Target, a putative orphan protein from Flavobacteriaceae (possibly one domain of it): MKSIKIVAIMSILGMLFMTQTSNAQRRVVVKKPHRTVVRTTSPRVVYKRPTPVVRSVRTLPATAVVIKRNGVRYHYYNGRYYRYNRGRYVIVTAPRGVRIKVLPVGYRIIVIAGRPYFYFQGVYYVSVNNGYKVVEAPDNIIVYELPEEAEQVEIDGKTFYEYDAKLYKVVTTPEGKGFKIVGDLEE

Starting design, a 68-residue helical minibinder: QTPEEKRHQQMEQALQNYQRQLQQVEQEAARKGWSEEEKRRRKQEAIQNLARENDRIEEDYEREKAQQ

Folding the sequences together gives this model.
């Protein structure tokens, strides 16, 4: 079937046009002393799963790139970041400040407060000289997908999704269901 | 020059064009006394231009990769 490629091209055009309105909303910030915030057990924050979602693979393609950041070795392939651990490549959150030369297929451009961001699977980039740099997710940004590693969490009886210490709330937009950043899980 | 390098260079140019257009909107708004609504409309046009340029860049990249 040769016609599938034409449909995919039209879908790409629709996916790249995004505008974000900035709304003043109360930011959700939950503080935990002396702990990493990826998974929390505080009484106020309840994860749907008792342990984090972990994904790994046995091998990466030969085109995967080794990236060193702050003395830590990462393996990068097509928008995903990995640490090698006991015979497997474990998907991890992208380290801030890492630079890549090539955006992954399927990235989205999102403009918020006049600034363009490049988004892929929970990772936010800005353009820099000769590439793209991982940055913190901007406040109030809306994305239309989250990585499979994102976890449902309840905070004070309200449902959110957490990934990379960011809290997302489901919202309805003209483009459909979205995920809006509304806060953080801080140490 | 690889297709990936060309893609990035084209993206950098598109982002520069976008930034210049935003600056021009601010300058013209001040000189011509545009309302906030007119200024917002012009900034939205800049975002739409960036989106169209990005579409062309990605289409060219996919076409070039498919020829390899």
């Amino acid at each position: 079937m040769k016609s599938i490629k034409i449909v995919a091209i039209m879908s790409i055009l629709g996916m790249l046009f995004m505008t974000q309105t900035s709304n003043a909303q109360r930011r959700v910030v939950v503080k935990k002393p002396h702990r990493t915030v990826v998974r929390t057990t505080s009484p106020r924050v309840v994860y749907k799963r008792p342990t984090p979602v972990v994904r790994s693979v046995r091998t990466l393609p030969a085109t995967a790139v080794v990236i060193k950041r702050n003395g830590v070795r990462y393996h990068y392939y097509n928008g995903r970041y990995y640490r090698y651990n006991r015979g497997r490549y474990v998907i991890v959150t992208a380290p801030r400040g890492v630079r890549i030369k090539v955006l992954p297929v399927g990235y989205r451009i999102i403009v918020i407060a006049g600034r363009p961001y490049f988004y892929f699977q929970g990772v936010y980039y800005v353009s820099v000289n000769n590439g793209y740099k991982v940055v913190e997710a901007p406040d109030n940004i809306i994305v239309y997908e989250l990585p499979e590693e994102a976890e449902q969490v309840e905070i004070d009886g309200k449902t959110f999704y957490e990934y990379d210490a960011k809290l997302y709330k489901v919202v309805t937009t003209p483009e459909g269901k979205g995920f809006k950043i509304v806060g953080d899980l801080e140490e | 020059q690889t297709p990936e390098e060309k893609r990035h260079q084209q993206m950098e140019q598109a982002l520069q064009n976008y930034q210049r257009q935003l600056q021009q909107v601010e300058q013209e708004a001040a000189r011509k006394g545009w309302s906030e609504e007119e200024k917002r409309r012009r900034k939205q046009e800049a975002i739409q231009n960036l989106a169209r340029e990005n579409d062309r860049i990605e289409e060219d990249y996919e076409r070039e990769k498919a020829q390899q």

The site on the target combines strand residues I4, I6, I109, V111, P116, F118, S127 and Y132 with loop residues M1, V102, L103, Y107, G114 and V128 through G131. Every structure and outcome here is computed, and nothing has been measured. Each trial edits the incumbent, the best binder so far, and is compared with it. Residues belong to the binder unless identified as the target's.

## Trial 1

What do A51L and N54F, both in helix 2, do to the starting design?

The predicted effect is strongly positive, and both edits carry forward. The start has no reliable placement on the target, whereas now L51 rests against target I6 and F54 against target I109 and F118. Replacing a small residue and a polar one with large hydrophobes plausibly lets the helix cover these nonpolar strand residues, though neither edit's share is isolated.

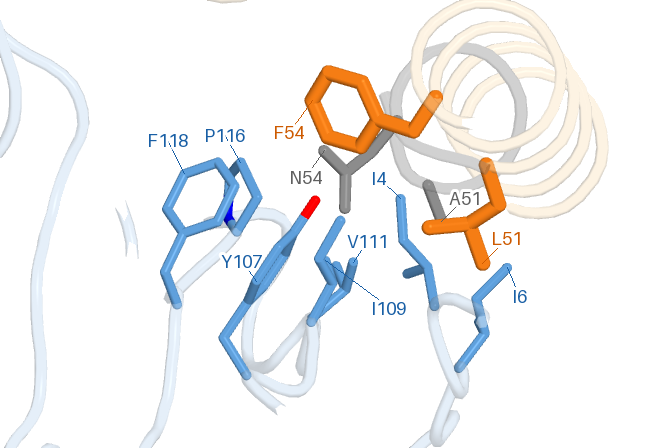
A51L and N54F beside target I6, I109 and F118, with old side chains gray, new ones orange and target residues blue. The close-ups each come from a single predicted structure, whose polar contacts are dashed; only those that persist from model to model count as bonds in the text.

## Trial 2

How does the incumbent respond to E12A in helix 1 and L50M in helix 2?

The pair is computed to be unfavorable and is dropped. Alanine cannot make E12's hydrogen bond to target S127, while M50 meets target P116 as leucine does. The binder shifts: H8 gains a hydrogen bond to target Y132, but M11 leaves target F118 and E58 leaves target I4. The lost packing may matter as much as the lost bond.

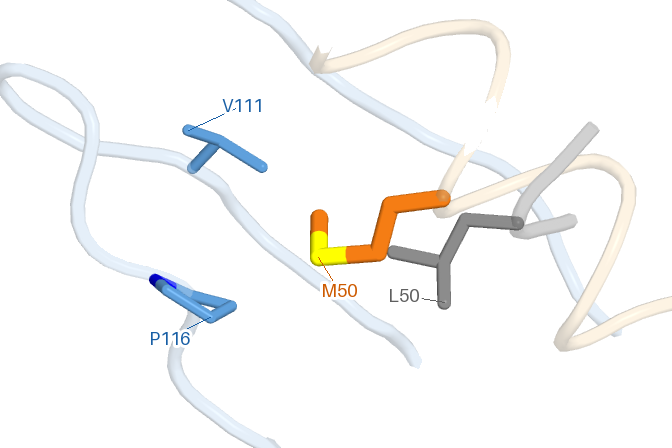
L50M near target V111 and P116.

## Trial 3

What follows from L15M in helix 1 and Y61W in helix 2?

The variant scores far below the incumbent and has no dependable pose. L15 lies against target P116 in the incumbent, while Y61 has no lasting target contact. Flexible methionine may fit the proline ring less well than a branched side chain, but the bulky tryptophan could also be responsible.

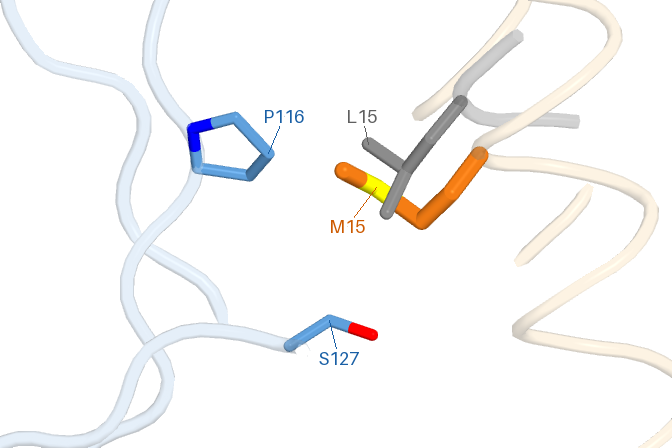
L15M near target P116 and S127.

## Trial 4

How do R7M in helix 1 and F54Y fare together?

They are predicted to be damaging, and the pose becomes uncertain. R7 only grazes target V102, L103 and Y107, and methionine removes its charge. Tyrosine adds a hydroxyl to the ring that sits against target I109 and F118. This pair alone cannot show which change matters.

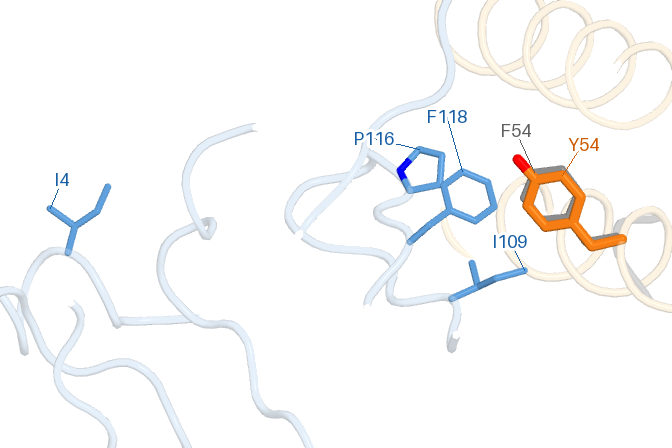
F54Y among target I4, I109, P116 and F118.

## Trial 5

What happens with F54V and E58N, a turn apart in helix 2?

The predicted effect is strongly negative, with no convincing placement left. Valine offers much less surface than phenylalanine to target I109 and F118. Asparagine is shorter than E58, which lies against target I4 and Y107 and hydrogen bonds to the latter. Shortening both probably leaves this stretch of helix poorly anchored.

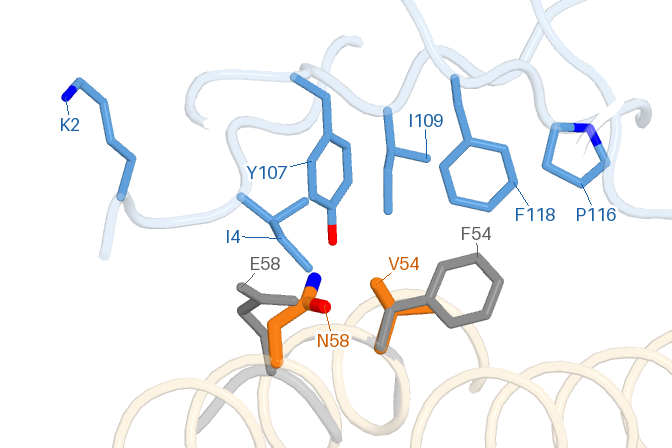
F54V and E58N laid onto the incumbent's pose, near target I4, Y107, I109 and F118.

## Trial 6

Where do E12D and F54M leave the design?

It scores far below the incumbent and no longer docks reliably. Aspartate keeps the charge of E12 but has less reach toward target S127. Methionine stays hydrophobic but lacks a flat ring to set against target I109 and F118. Together with trial 5, this suggests a preference for an aromatic at 54, although both trials include a second edit.

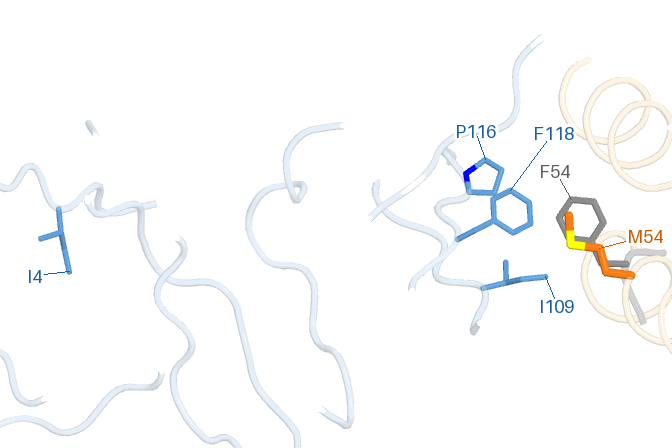
F54M among target I4, I109, P116 and F118.

## Trial 7

What is the result of pairing F54Y with Y61F?

The pair is predicted to be tolerated, scoring about level, so the incumbent stays. Y54 keeps phenylalanine's contacts with target I109 and F118, and position 61 remains uninvolved. R7 settles against target L103, while E58 loses target I4. Tyrosine can therefore fit at 54, which points to R7M, or its combination with F54Y, as the trouble in trial 4.

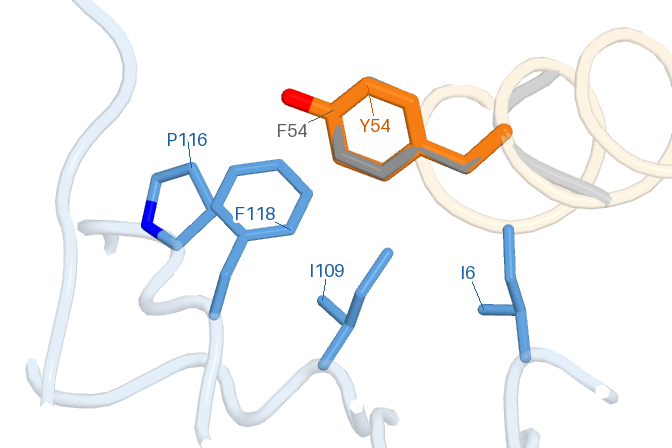
F54Y near target I6, I109, P116 and F118, with the old binder laid onto the new pose.

## Trial 8

What does E62H, late in helix 2, do on its own?

It is computed to be unfavorable and is set aside. E62 just brushes target K2 and S3, whereas histidine makes no consistent contact. L51 also loses target I6, and E58 loses target I4. A negative charge near target K2 may help position this end of the helix, though the contact is faint.

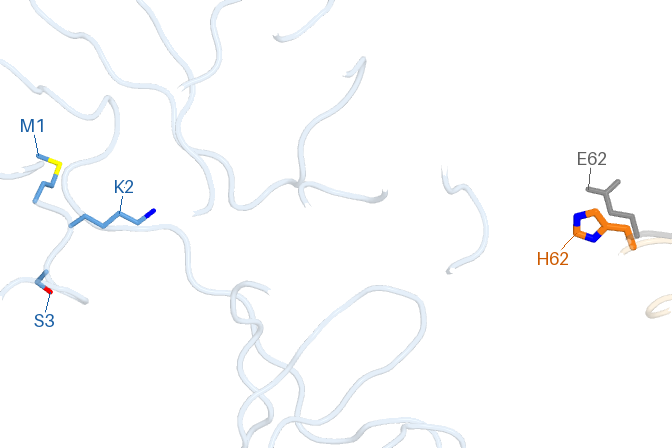
E62H near target M1, K2 and S3.

## Trial 9

How does the design take R7P?

The edit is predicted to be severely damaging and leaves the binder's position unresolved. Arginine's contacts with target V102, L103 and Y107 are light, so the backbone may be the larger issue. Proline lacks the amide hydrogen needed for helical hydrogen bonding and could distort the start of helix 1.

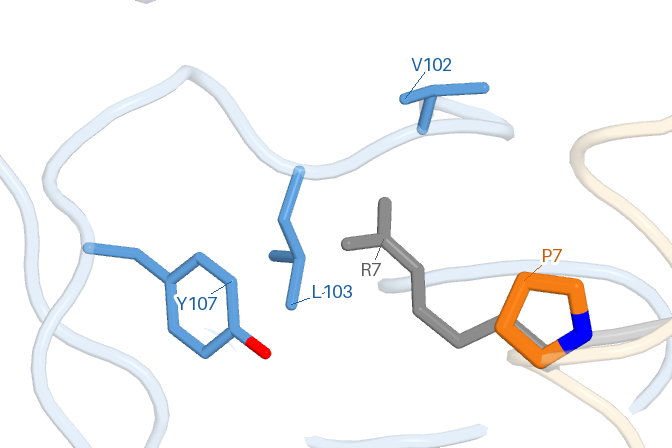
R7P near target V102, L103 and Y107.

## Trial 10

What comes of E4F and L15E, both in helix 1?

The predicted effect is strongly negative, and no trustworthy pose emerges. Phenylalanine replaces a glutamate that rests on target V102, and glutamate replaces the leucine on target P116. Burying a charge against the nonpolar proline ring is a likely cost, but E4F may contribute.

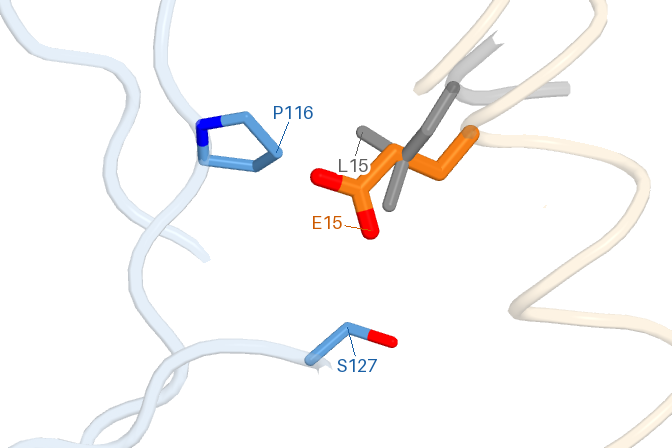
L15E near target P116 and S127.

## Trial 11

What effect does Y18E have in helix 1?

It scores far below the incumbent, without a settled pose. Y18 lies over target G114 and hydrogen bonds to its backbone. Glycine leaves the main chain accessible to a flat ring, and tyrosine's hydroxyl can donate a hydrogen bond. Charged glutamate offers neither ring nor donor, which probably explains the loss.

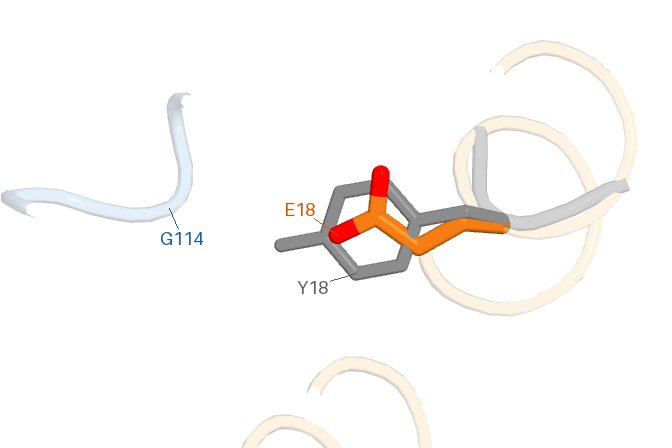
Y18E laid onto the incumbent's pose, beside target G114.

## Trial 12

How does L15I compare with the incumbent?

It is predicted to be advantageous and becomes the new incumbent. Isoleucine keeps the contact with target P116, and M11 gains one with target Y132, although L51 loses target I6 and E58 loses target I4. Branching closer to the backbone may seat helix 1 better, but these mixed contact changes do not fully explain the gain.

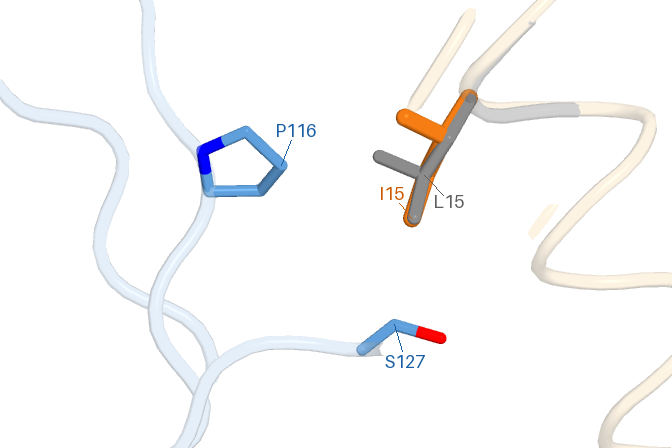
L15I near target P116 and S127, with the old binder laid onto the new pose.

## Trial 13

What does M11K do in helix 1?

It is computed to be highly unfavorable and is discarded. M11 nestles against target F118 and Y132, whereas lysine lies against target Y107 in a shifted pose. I15 moves from target P116 to F118, F54 picks up target Y107, and H8 loses its backbone hydrogen bond to target V128 and its contact with target N129. The aromatic patch seems to suit an uncharged side chain, with lysine's charge displacing the helix.

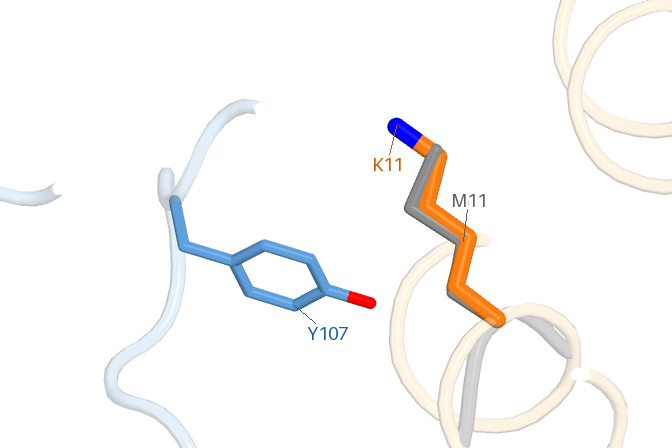
M11K near target Y107, with the old binder laid onto the new pose.

## Trial 14

What about Q1M at the binder's N-terminus and Q10D in helix 1?

The predicted effect is neutral, and the incumbent is retained. Neither position has a persistent target contact before or after, which is probably why the added hydrophobe and charge make so little difference.

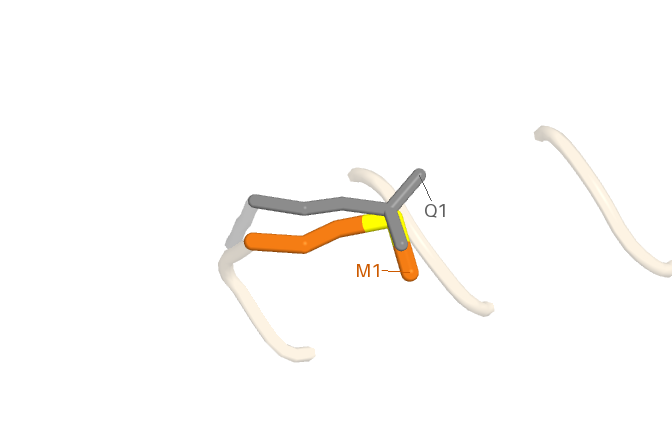
Q1M, with no target residue close enough to be drawn.

## Trial 15

How do E12F in helix 1 and D60E in helix 2 perform?

The variant scores above the incumbent and replaces it. E12 hydrogen bonds to target S127 and touches target S127 and V128, while F12 lies against target V128 and N129. The pose shifts, with H8 leaving target N129 and M11 leaving target Y132.

Position 60 stays out of contact, so F12 is the likelier cause, though it is not tested alone. The bond to target S127 appears dispensable when a large ring covers the loop, something the alanine of trial 2 cannot do.

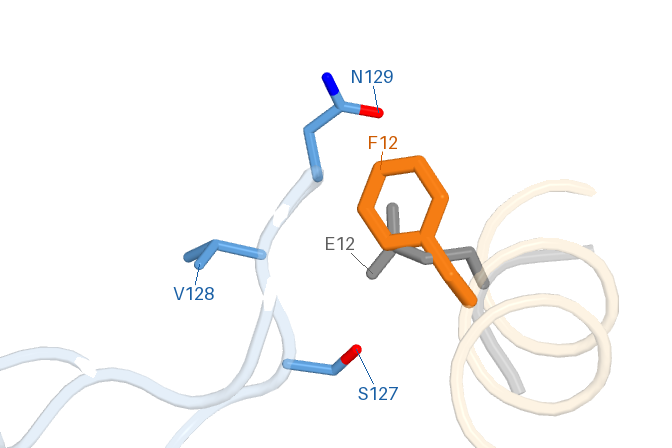
E12F beside target S127, V128 and N129.

## Trial 16

What results from M11K combined with I57A in helix 2?

The pair is predicted to be severely damaging, and the docking becomes unreliable. Lysine replaces the methionine resting on target F118, while I57 has no regular target contact to lose. M11K alone is very costly in trial 13, so it is the main suspect, although I57A could weaken the binder's own packing.

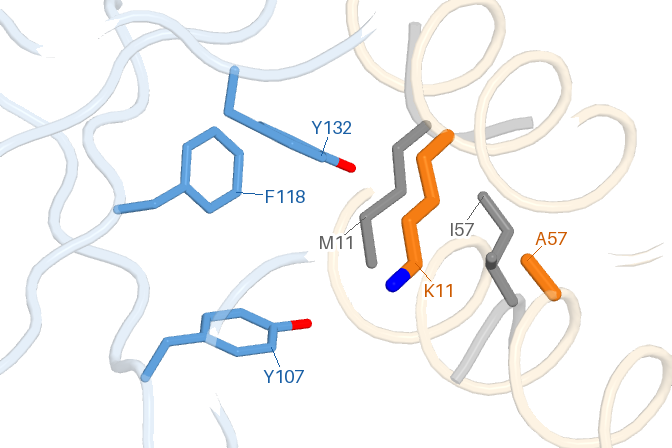
M11K and I57A, shown with target Y107, F118 and Y132.

## Trial 17

What is the outcome of H8E and I15L, both in helix 1?

They are computed to be highly unfavorable and are not kept. H8 hydrogen bonds to the backbone of target V128 and G131 and sits against target N130, G131 and Y132. E8 instead touches target V102 and hydrogen bonds to target Y132.

In the shifted pose, L15 meets target F118 as well as P116, Y18 gains target P116 and L51 gains target I109. However, E4, M11 and F12 lose target V102, F118 and V128, respectively. Losing histidine's hold on the loop probably matters most, though I15L also undoes an earlier gain.

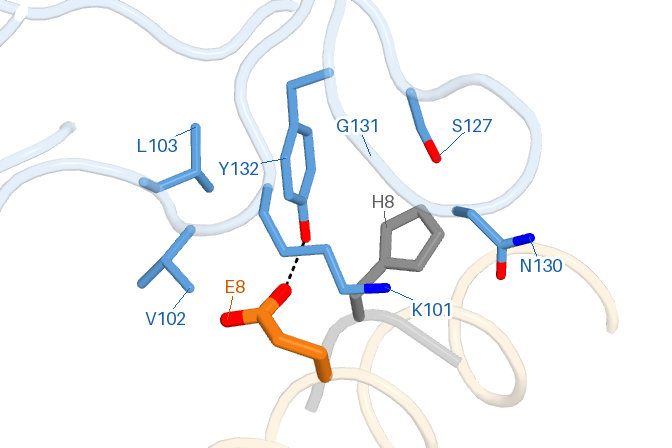
H8E among target V102, N130, G131 and Y132.

## The final design

The best design overall is that of trial 15: QTPEEKRHQQMFQAIQNYQRQLQQVEQEAARKGWSEEEKRRRKQEAIQNLLREFDRIEEEYEREKAQQ

It carries E12F, L15I, A51L, N54F and D60E, scores far above the start, and has a confidently predicted interface.

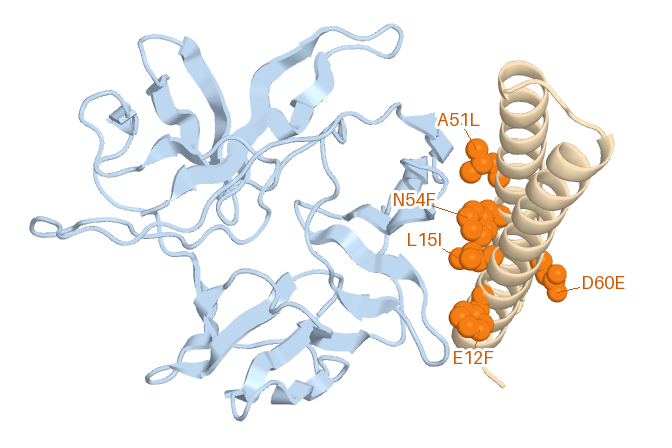
The whole final complex, with the target pale blue, the binder pale orange and side chains that differ from the start as orange spheres.

The predictions favor a hydrophobic center built from both helices. Position 54 suits an aromatic ring against target I109 and F118, and position 11 an uncharged methionine against target F118. Isoleucine is preferred to leucine at 15, where it shares target P116 with L50. I47 and L51 extend this surface over target V111 and I6.

Around that center, the predictions favor side chains that can both pack and hydrogen bond: H8 at the backbone of target V128 and G131, Y18 at target G114, and E58 at target Y107. F12 covers target V128 and N129, E4 rests on target V102, and E58 and E62 meet target M1.

The single edits argue against lysine at 11, glutamate at 18, proline at 7 and histidine at 62. With less certainty, the paired edits argue against glutamate at 8 or 15 and a nonaromatic residue at 54.